# Side-chain swaps in an antibody Fv against a glutaredoxin domain-containing protein

The target is a glutaredoxin domain-containing protein from Desulfovibrionales.

Target sequence (residues named without a prefix): MSKIVKVYALSTCIHCKHCKEYLDERGQVYDCVYVDRLSGDERRDTIDAIKKVNPGLSFPTVLVGETAVIGFDKDALEKALED

Starting Fv (H: for heavy, L: for light, each chain numbered sequentially): VH: QVQLQQSGPRLVRPSQTLSLTCAISGDSITSPNSEDSWIRQSPSRGLEWLGRTSYFNNWFNDYAVSVKSRITVNPDTSRNQFTLQLNSVTPEDTALYYCARVIMVVTTDDADLKSYWGQGTLVTVSS VL: QSALTQPASVSGSPGQSITISCTGTSSVLGEDDDVNWYQQHPDKAPKVLLYENSKRPSGVSSRFSGSKSGNTASLTISGLQAEDQADYHCSSVTSSFETVFGGGTKLTVL

Co-folded model of the target and the binder:
Amino acid sequence: MSKIVKVYALSTCIHCKHCKEYLDERGQVYDCVYVDRLSGDERRDTIDAIKKVNPGLSFPTVLVGETAVIGFDKDALEKALED
Amino acid sequence: QVQLQQSGPRLVRPSQTLSLTCAISGDSITSPNSEDSWIRQSPSRGLEWLGRTSYFNNWFNDYAVSVKSRITVNPDTSRNQFTLQLNSVTPEDTALYYCARVIMVVTTDDADLKSYWGQGTLVTVSS
Amino acid sequence: QSALTQPASVSGSPGQSITISCTGTSSVLGEDDDVNWYQQHPDKAPKVLLYENSKRPSGVSSRFSGSKSGNTASLTISGLQAEDQADYHCSSVTSSFETVFGGGTKLTVL
């Protein structure tokens, strides 16, 4: 019943660090995928999946169920989490 | 080719505001997966990060606690530059000031980190 | 005074391997914290040697390698060359989003 939350991030990305801090403070359970730590087919497939919802391939990209929040947009993320 | 060019005064009197500018060429300050920082270096303190500005749908500014009450880093998208303003300087703010840009590159074939630094500006704070 | 501690200096002869340590508390060098390493030649800006503990940017020699275990990160330079004589700095990002640098290590190649 609860939405699946997935954060696509880069390990050196400060916006990603801010995003994770917000989700942690909210007590939100999420999976974090560090795309820069992937390689081979896994990285390619992950990037292709991200580009379907974020063609600019920028980070963070947050999926809340089917809703994509591009960048750390706190208002958009909060709205997606409330639904 | 990304380049960072610094400008600003080399001498500032105590209690005044230190203002430095870092102009970026070869890339946009709003490019995703990038961040821009001011760092200074002195013999007594070594490298000291002062603050950053970074853009992705929102601007985030982070500042070192040691200067947080006195510092502002301002991005200027129309001029593709960012500035350092450090208020109420003392001789302890004498240092070599650098701006730096970090870009994280991730593609299906590669992951890389690119780092660019300005030429440095030696700022002396004295009467 | 720095949250990251490095030896003040290290030395080695051409062809040797040397290691520079960077030690912090778990709040700056814990399990989830990544370390970057910078090389700085005299009168030059620093340049990134390693990021994410061990990854090399394009153009950085494979003679430079890194690791992190516990609260200690290490930079290893193999096959030491005269041009490796420089200052080396580690850094990390704190939970309050500050970048902190170690005090730096001067490498002398004898």

Every complex here is modelled, and every binding outcome is a prediction drawn from those models rather than a measurement.

## Mutant 1: L:F97Q

In silico, the affinity of the L:F97Q mutant is on par with that of the starting design, which serves as the reference until a mutant outranks it. In CDR-L3, L:F97 lies against I14, K17, H18 and E21 on a target helix. Glutamine keeps only K17 and H18, and elsewhere L:E52 loses its hydrogen bond to S11 and its salt bridge to R37. The ring's wider coverage appears dispensable, but nothing is gained, so the swap is dropped.

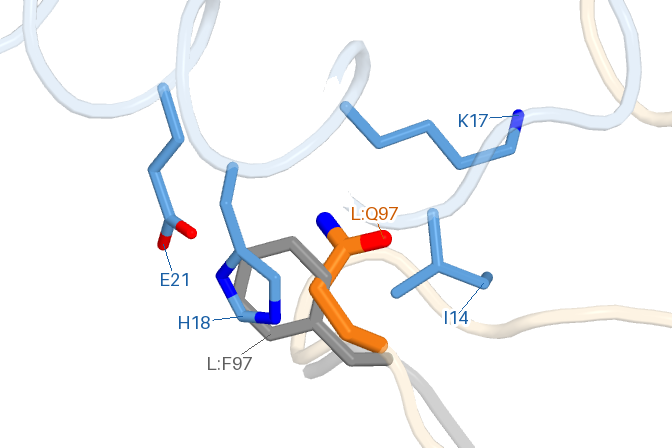
L:F97Q beside I14, K17, H18 and E21, with the old side chain in gray, the new one in orange and target residues in blue. The close-ups each come from a single predicted structure, whose polar contacts are dashed; the text follows the consensus of the predictions, so the two can differ.

## Mutant 2: H:D110W

Relative to the reference, H:D110W makes the predicted interaction neither stronger nor weaker. This CDR-H3 aspartate only grazes R43, and the much larger tryptophan does no more. H:V106 slips off D36 and L:E52 loses its bond to S11, at no evident cost. The added bulk seems to find no surface to cover, and the reference stands.

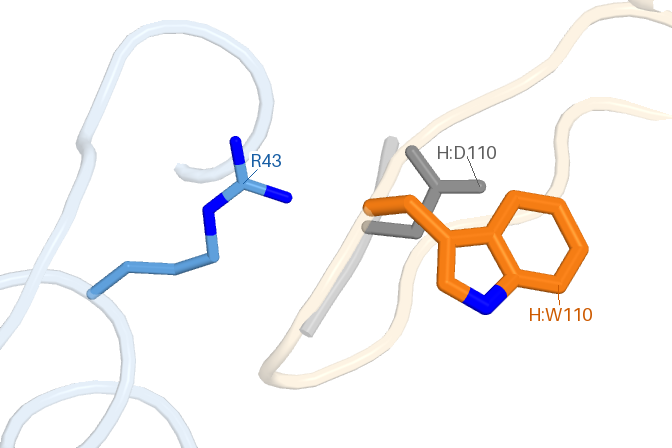
H:D110W with target residue R43.

## Mutant 3: H:N33S, H:T107D and L:F97Q

Applied together to the reference, H:N33S, H:T107D and L:F97Q are predicted to be binding-neutral. In CDR-H1, H:N33 rests on L10 and hydrogen-bonds to the backbone of L57 and F59, whereas the shorter serine holds no lasting contact. In CDR-H3, H:T107 merely brushes R43 and I47, but aspartate forms a salt bridge with K51, a backbone hydrogen bond to R43 and a contact with L57. L:Q97 again reaches only K17 and H18, and other CDR-H3 residues let go of D36 and I47. Gains and losses may cancel. None of these swaps is kept.

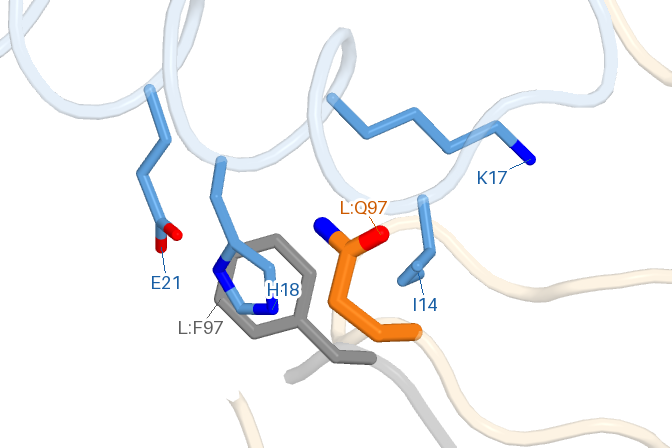
The L:F97Q swap of this mutant, with target residues I14, K17, H18 and E21.

## Mutant 4: H:P32D, H:D110S and L:F97P

With H:P32D, H:D110S and L:F97P, the modelled grip on the target loosens. In the reference, H:P32 of CDR-H1 sits against S58, H:D110 skims R43, and L:F97 covers the helix around K17. The mutant cannot be placed reliably on the target, so its contacts offer no explanation. Removing a proline from one loop and adding one to another could reshape both, but no single swap can be blamed. The reference is unchanged.

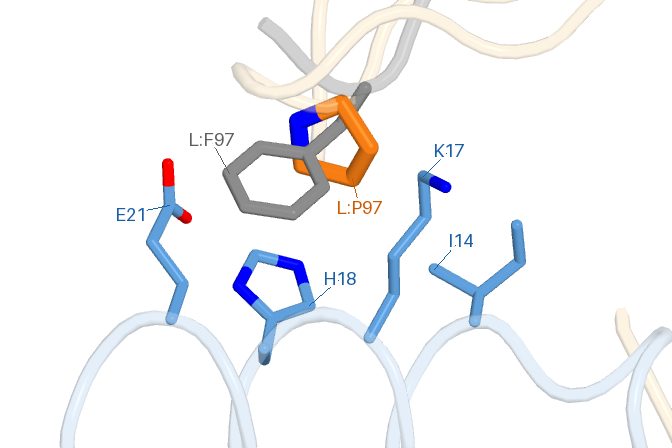
L:F97P with target residues I14, K17, H18 and E21.

## Mutant 5: H:N58R

The computed affinity of the H:N58R mutant is level with the reference. This CDR-H2 asparagine has only a glancing contact with H15, and arginine settles on nothing. The new positive charge apparently finds no partner, and asparagine stays.

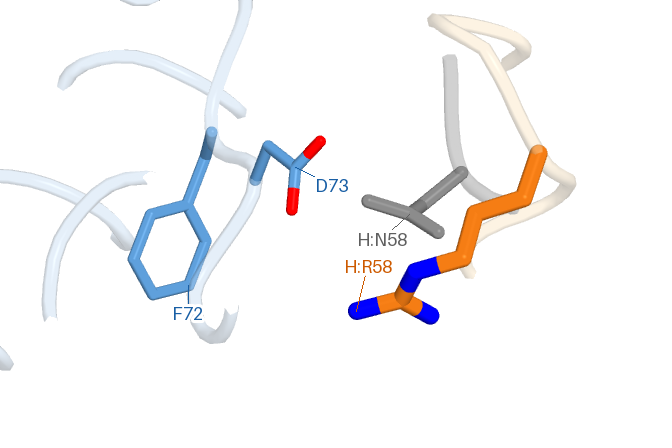
H:N58R with target residues F72 and D73.

## Mutant 6: H:F60I

Relative to the reference, H:F60I makes the predicted interaction stronger. In CDR-H2, H:F60 leans on H15, H18 and F72. Isoleucine keeps the histidines and gives up F72, while nearby H:S54 stops pressing against H15. These losses do not explain the gain, though a compact, branched side chain may fit beside the helix more easily than a rigid ring. This mutant becomes the reference.

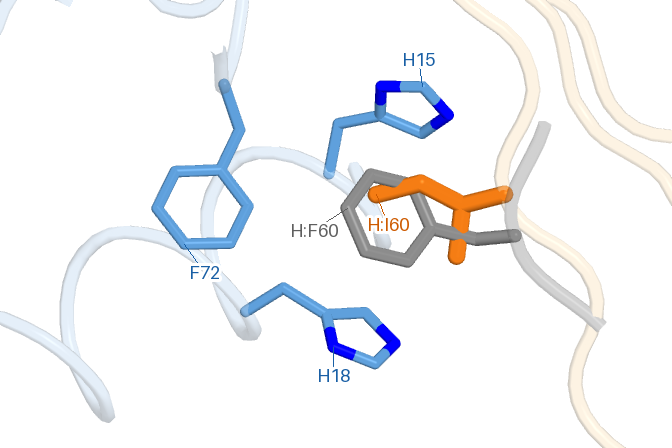
H:F60I with target residues H15, H18 and F72.

## Mutant 7: H:S54Y

Applied to the reference, H:S54Y disfavors binding in the model. The CDR-H2 serine hydrogen-bonds to H15 through both backbone and side chain. Tyrosine trades those bonds for packing against I14 and H15 and a hydrogen bond to H18. Around it, H:I60 loses H18, H:L113 loses T12, and L:V93 shifts from K17 to I14. The ring probably disturbs a close polar fit, and the swap is set aside.

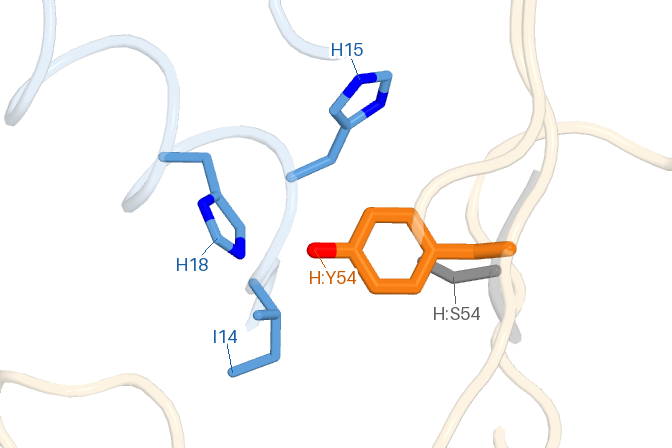
H:S54Y with target residues I14, H15 and H18.

## Mutant 8: L:V93I

The predicted grip of the L:V93I mutant neither tightens nor loosens. Valine in CDR-L3 touches K17, and the longer isoleucine also reaches I14. Meanwhile H:T107 loses a backbone hydrogen bond to R43, and L:E52 loses its links to S11 and R37. The extra nonpolar contact may only offset these losses. Valine stays.

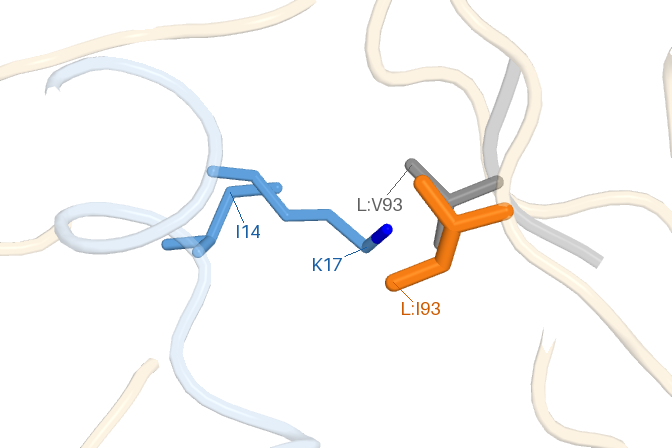
L:V93I with target residues I14 and K17.

## Mutant 9: H:V106Y

In silico, the affinity of the H:V106Y mutant improves over the reference. Valine in CDR-H3 meets only L10 and D36. Tyrosine extends to V35 and F59 as well, and hydrogen-bonds to R43 and the backbone of V35. H:T108 gains hydrogen bonds to R43 and K51 while leaving R44, H:M104 leaves D36, and H:N33 loses its bond to F59. The ring likely fills a largely nonpolar patch that valine is too short to cover. H:V106Y joins H:F60I in the reference.

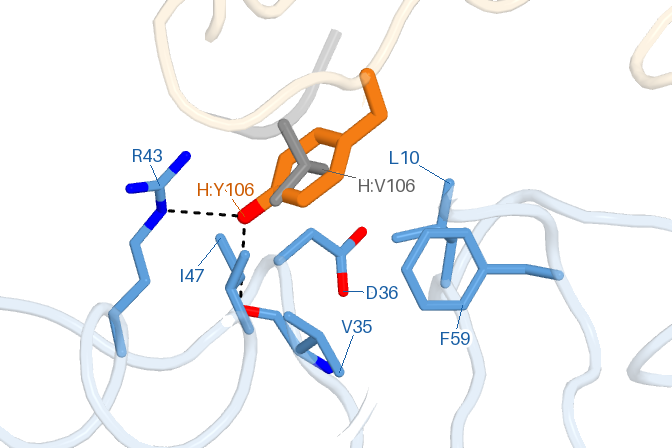
H:V106Y with target residues L10, V35, D36, R43, I47 and F59.

## Mutant 10: H:S54N, H:F56Y and L:D32K

Relative to the reference, H:S54N, H:F56Y and L:D32K make the computed interaction far weaker. H:S54 touches H15 and bonds to it through its hydroxyl, whereas asparagine offers only a backbone hydrogen bond. Also in CDR-H2, H:F56 spans H15, S58, F59, I70 and G71. Tyrosine keeps H15 and F59 and picks up C13, but loses the rest. In CDR-L1, L:D32 is at the edge of R37's reach, and lysine makes no stable contact. Elsewhere, H:Y106 loses F59, H:T108 loses K51 and L:F97 loses I14.

Crowding around H15 is a plausible cause, as is a positive charge near R37, but this mutant cannot separate them. All three swaps are dropped.

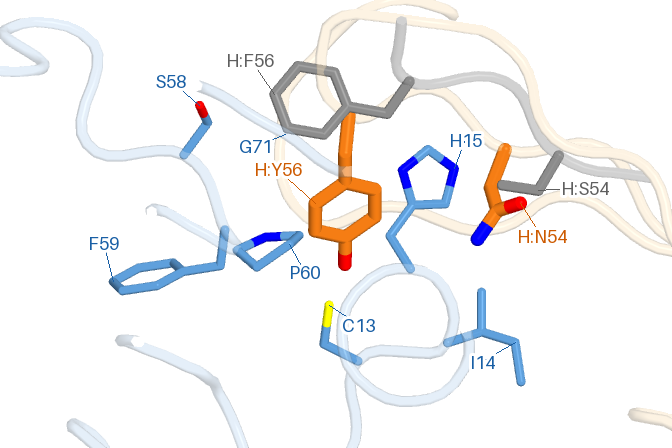
H:F56Y and H:S54N with target residues C13, I14, H15, S58, F59, P60 and G71.

## Mutant 11: H:N58Y, H:I60Q and H:M104V

Applied to the reference, H:N58Y, H:I60Q and H:M104V are predicted to disfavor binding strongly. H:Y58 settles against H15 and F72, which asparagine only brushes. H:Q60 keeps H18 but loses H15, and in CDR-H3 the contact of H:M104 with T12 fades to a faint touch of valine on L10 and T12. H:F56 gains P60, and H:Y106 gains R43 and I47. The nonpolar contacts lost at H:60 and H:104 may outweigh these additions, though neither swap is isolated here. The reference holds.

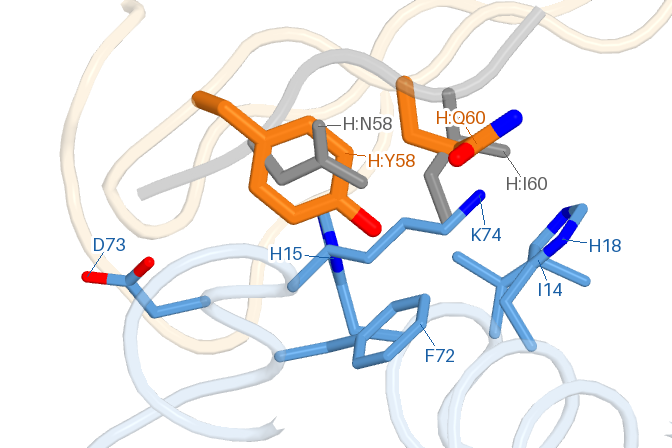
H:I60Q and H:N58Y with target residues I14, H15, H18, F72, D73 and K74.

## Mutant 12: H:A111I

The modelled grip of the H:A111I mutant loosens. This CDR-H3 alanine has no persistent contact, while isoleucine reaches D36 and R43. H:T108 regains R44, but its hydrogen bond to K51 disappears, as does the bond from H:Y106 to R43. Isoleucine may compete with the tyrosine for room around R43. The mutant is not carried forward.

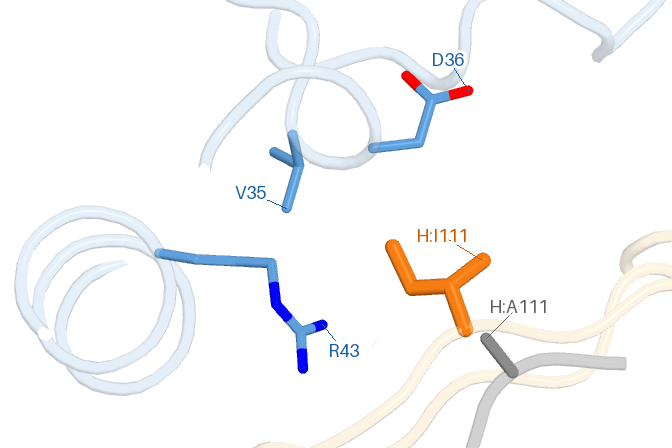
H:A111I with target residues V35, D36 and R43.

## Mutant 13: H:F56S, H:Y106F and H:A111I

With H:F56S, H:Y106F and H:A111I, computed affinity improves over the reference. Serine at H:56 gives up the ring's broad coverage but stays against H15, adding a backbone hydrogen bond to it and a bond to the backbone of F59. Its neighbour H:N57 exchanges a bond to the I70 backbone for one to S58 and a contact with G71. H:F106 lacks tyrosine's hydrogen bonds but adds packing with R43, I47 and L57, and H:I111 again meets D36 and R43.

Since H:A111I alone is unfavorable, either the other swaps outweigh it or it fits better once H:106 has no hydroxyl bond to R43 to lose. All three enter the reference.

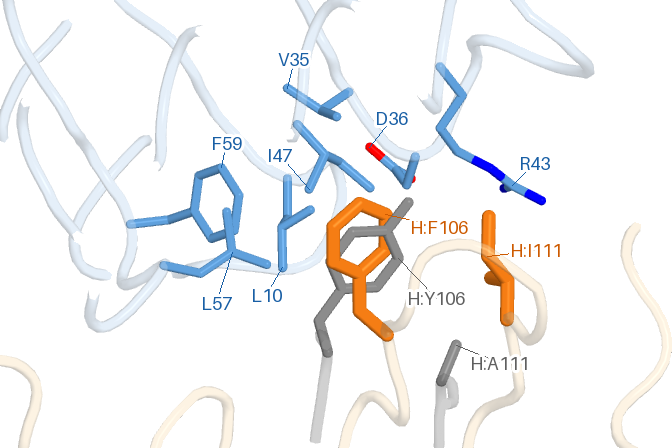
H:Y106F and H:A111I with target residues L10, V35, D36, R43, I47, L57 and F59.

## Mutant 14: H:S54H

Relative to the reference, H:S54H makes the predicted interaction much weaker. Histidine presses against the target's H15 and still hydrogen-bonds to it, but serine's backbone bond is gone. H:N57 loses S58 and G71, and L:V93 moves from K17 to I14, as it does with H:S54Y. New contacts from H:N33 to L57 and H:I60 to F72 do not compensate. The site appears to have little room for anything larger than serine, which stays.

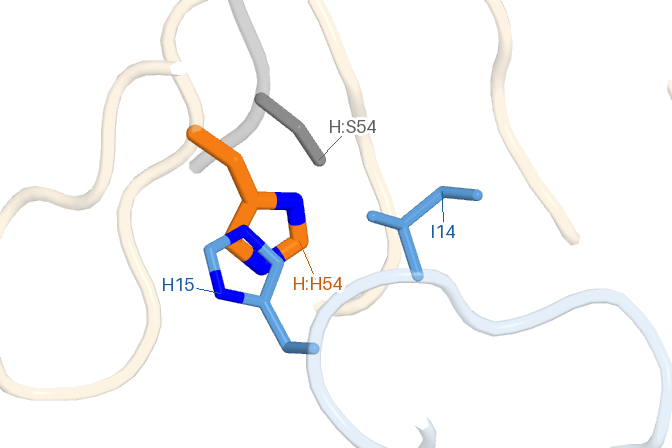
H:S54H with target residues I14 and H15.

## Mutant 15: H:T108E, L:D33A and L:E52T

Applied to the reference, H:T108E, L:D33A and L:E52T favor binding in the model. H:T108 contacts R44 and makes a backbone bond to R43, while glutamate only skims R44. In CDR-L1, L:D33 grazes K17 and alanine has no regular partner. In CDR-L2, L:E52 lies against S11 and T12 with its negative charge close to D36, and threonine keeps S11 without that charge.

Elsewhere, H:N33 bonds to the backbone of L57 and F59 and H:D109 gains a backbone bond to R43, while H:F106 withdraws from V35, D36 and R43. Relief of repulsion near D36 is a reasonable guess, but the credit belongs to the set. This mutant becomes the reference.

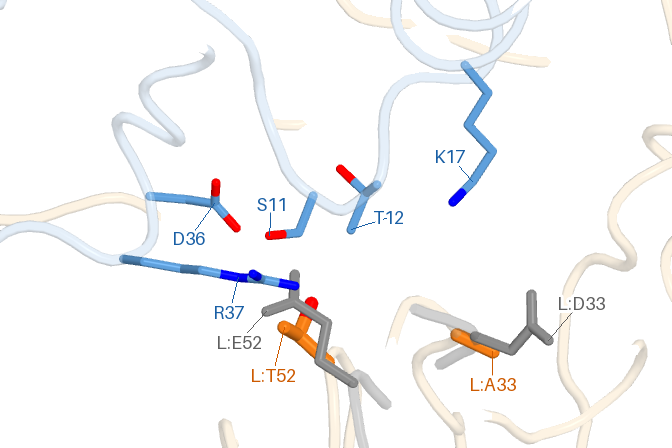
L:E52T and L:D33A with target residues S11, T12, K17, D36 and R37.

## The resulting design

Mutant 15 is the best overall, with a confidently modelled interface and predicted binding far better than the start. It differs from the starting Fv by H:F56S, H:F60I, H:V106F, H:T108E, H:A111I, L:D33A and L:E52T.

Final Fv: VH: QVQLQQSGPRLVRPSQTLSLTCAISGDSITSPNSEDSWIRQSPSRGLEWLGRTSYSNNWINDYAVSVKSRITVNPDTSRNQFTLQLNSVTPEDTALYYCARVIMVFTEDDIDLKSYWGQGTLVTVSS VL: QSALTQPASVSGSPGQSITISCTGTSSVLGEDADVNWYQQHPDKAPKVLLYTNSKRPSGVSSRFSGSKSGNTASLTISGLQAEDQADYHCSSVTSSFETVFGGGTKLTVL

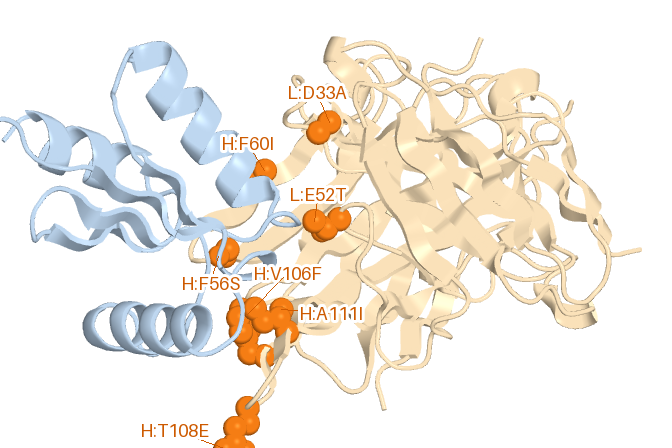
The whole final complex, with the target in pale blue, the binder in pale orange and side chains that differ from the start as orange spheres.

## What this target wants from a binder

Around H15 and H18, the predictions favor compact CDR-H2 side chains: a hydrogen-bonding serine at H:54 and isoleucine over phenylalanine at H:60, both supported by single swaps. Serine at H:56 fits this picture but is seen only in combination.

On the patch formed by L10, I47, L57 and F59, they favor an aromatic ring at H:106, with H:N33 bonding to the adjacent target backbone. Isoleucine at H:111 is unfavorable beside H:Y106 but is part of a favored set with H:F106. The best design also pairs L:D34, H:D109 and H:D110 with R37, R44 and R43 respectively, while keeping L:52 neutral near D36.

The models argue against larger residues at H:54 and, less specifically, against the combinations that alter loop prolines, enlarge H:54 and H:56 while reversing the charge at L:32, or change H:58, H:60 and H:104 together. The single swaps tried at H:58, H:110, L:93 and L:97 make little predicted difference. Added contact is not enough in itself: a bigger side chain is best judged together with what its neighbours gain or lose.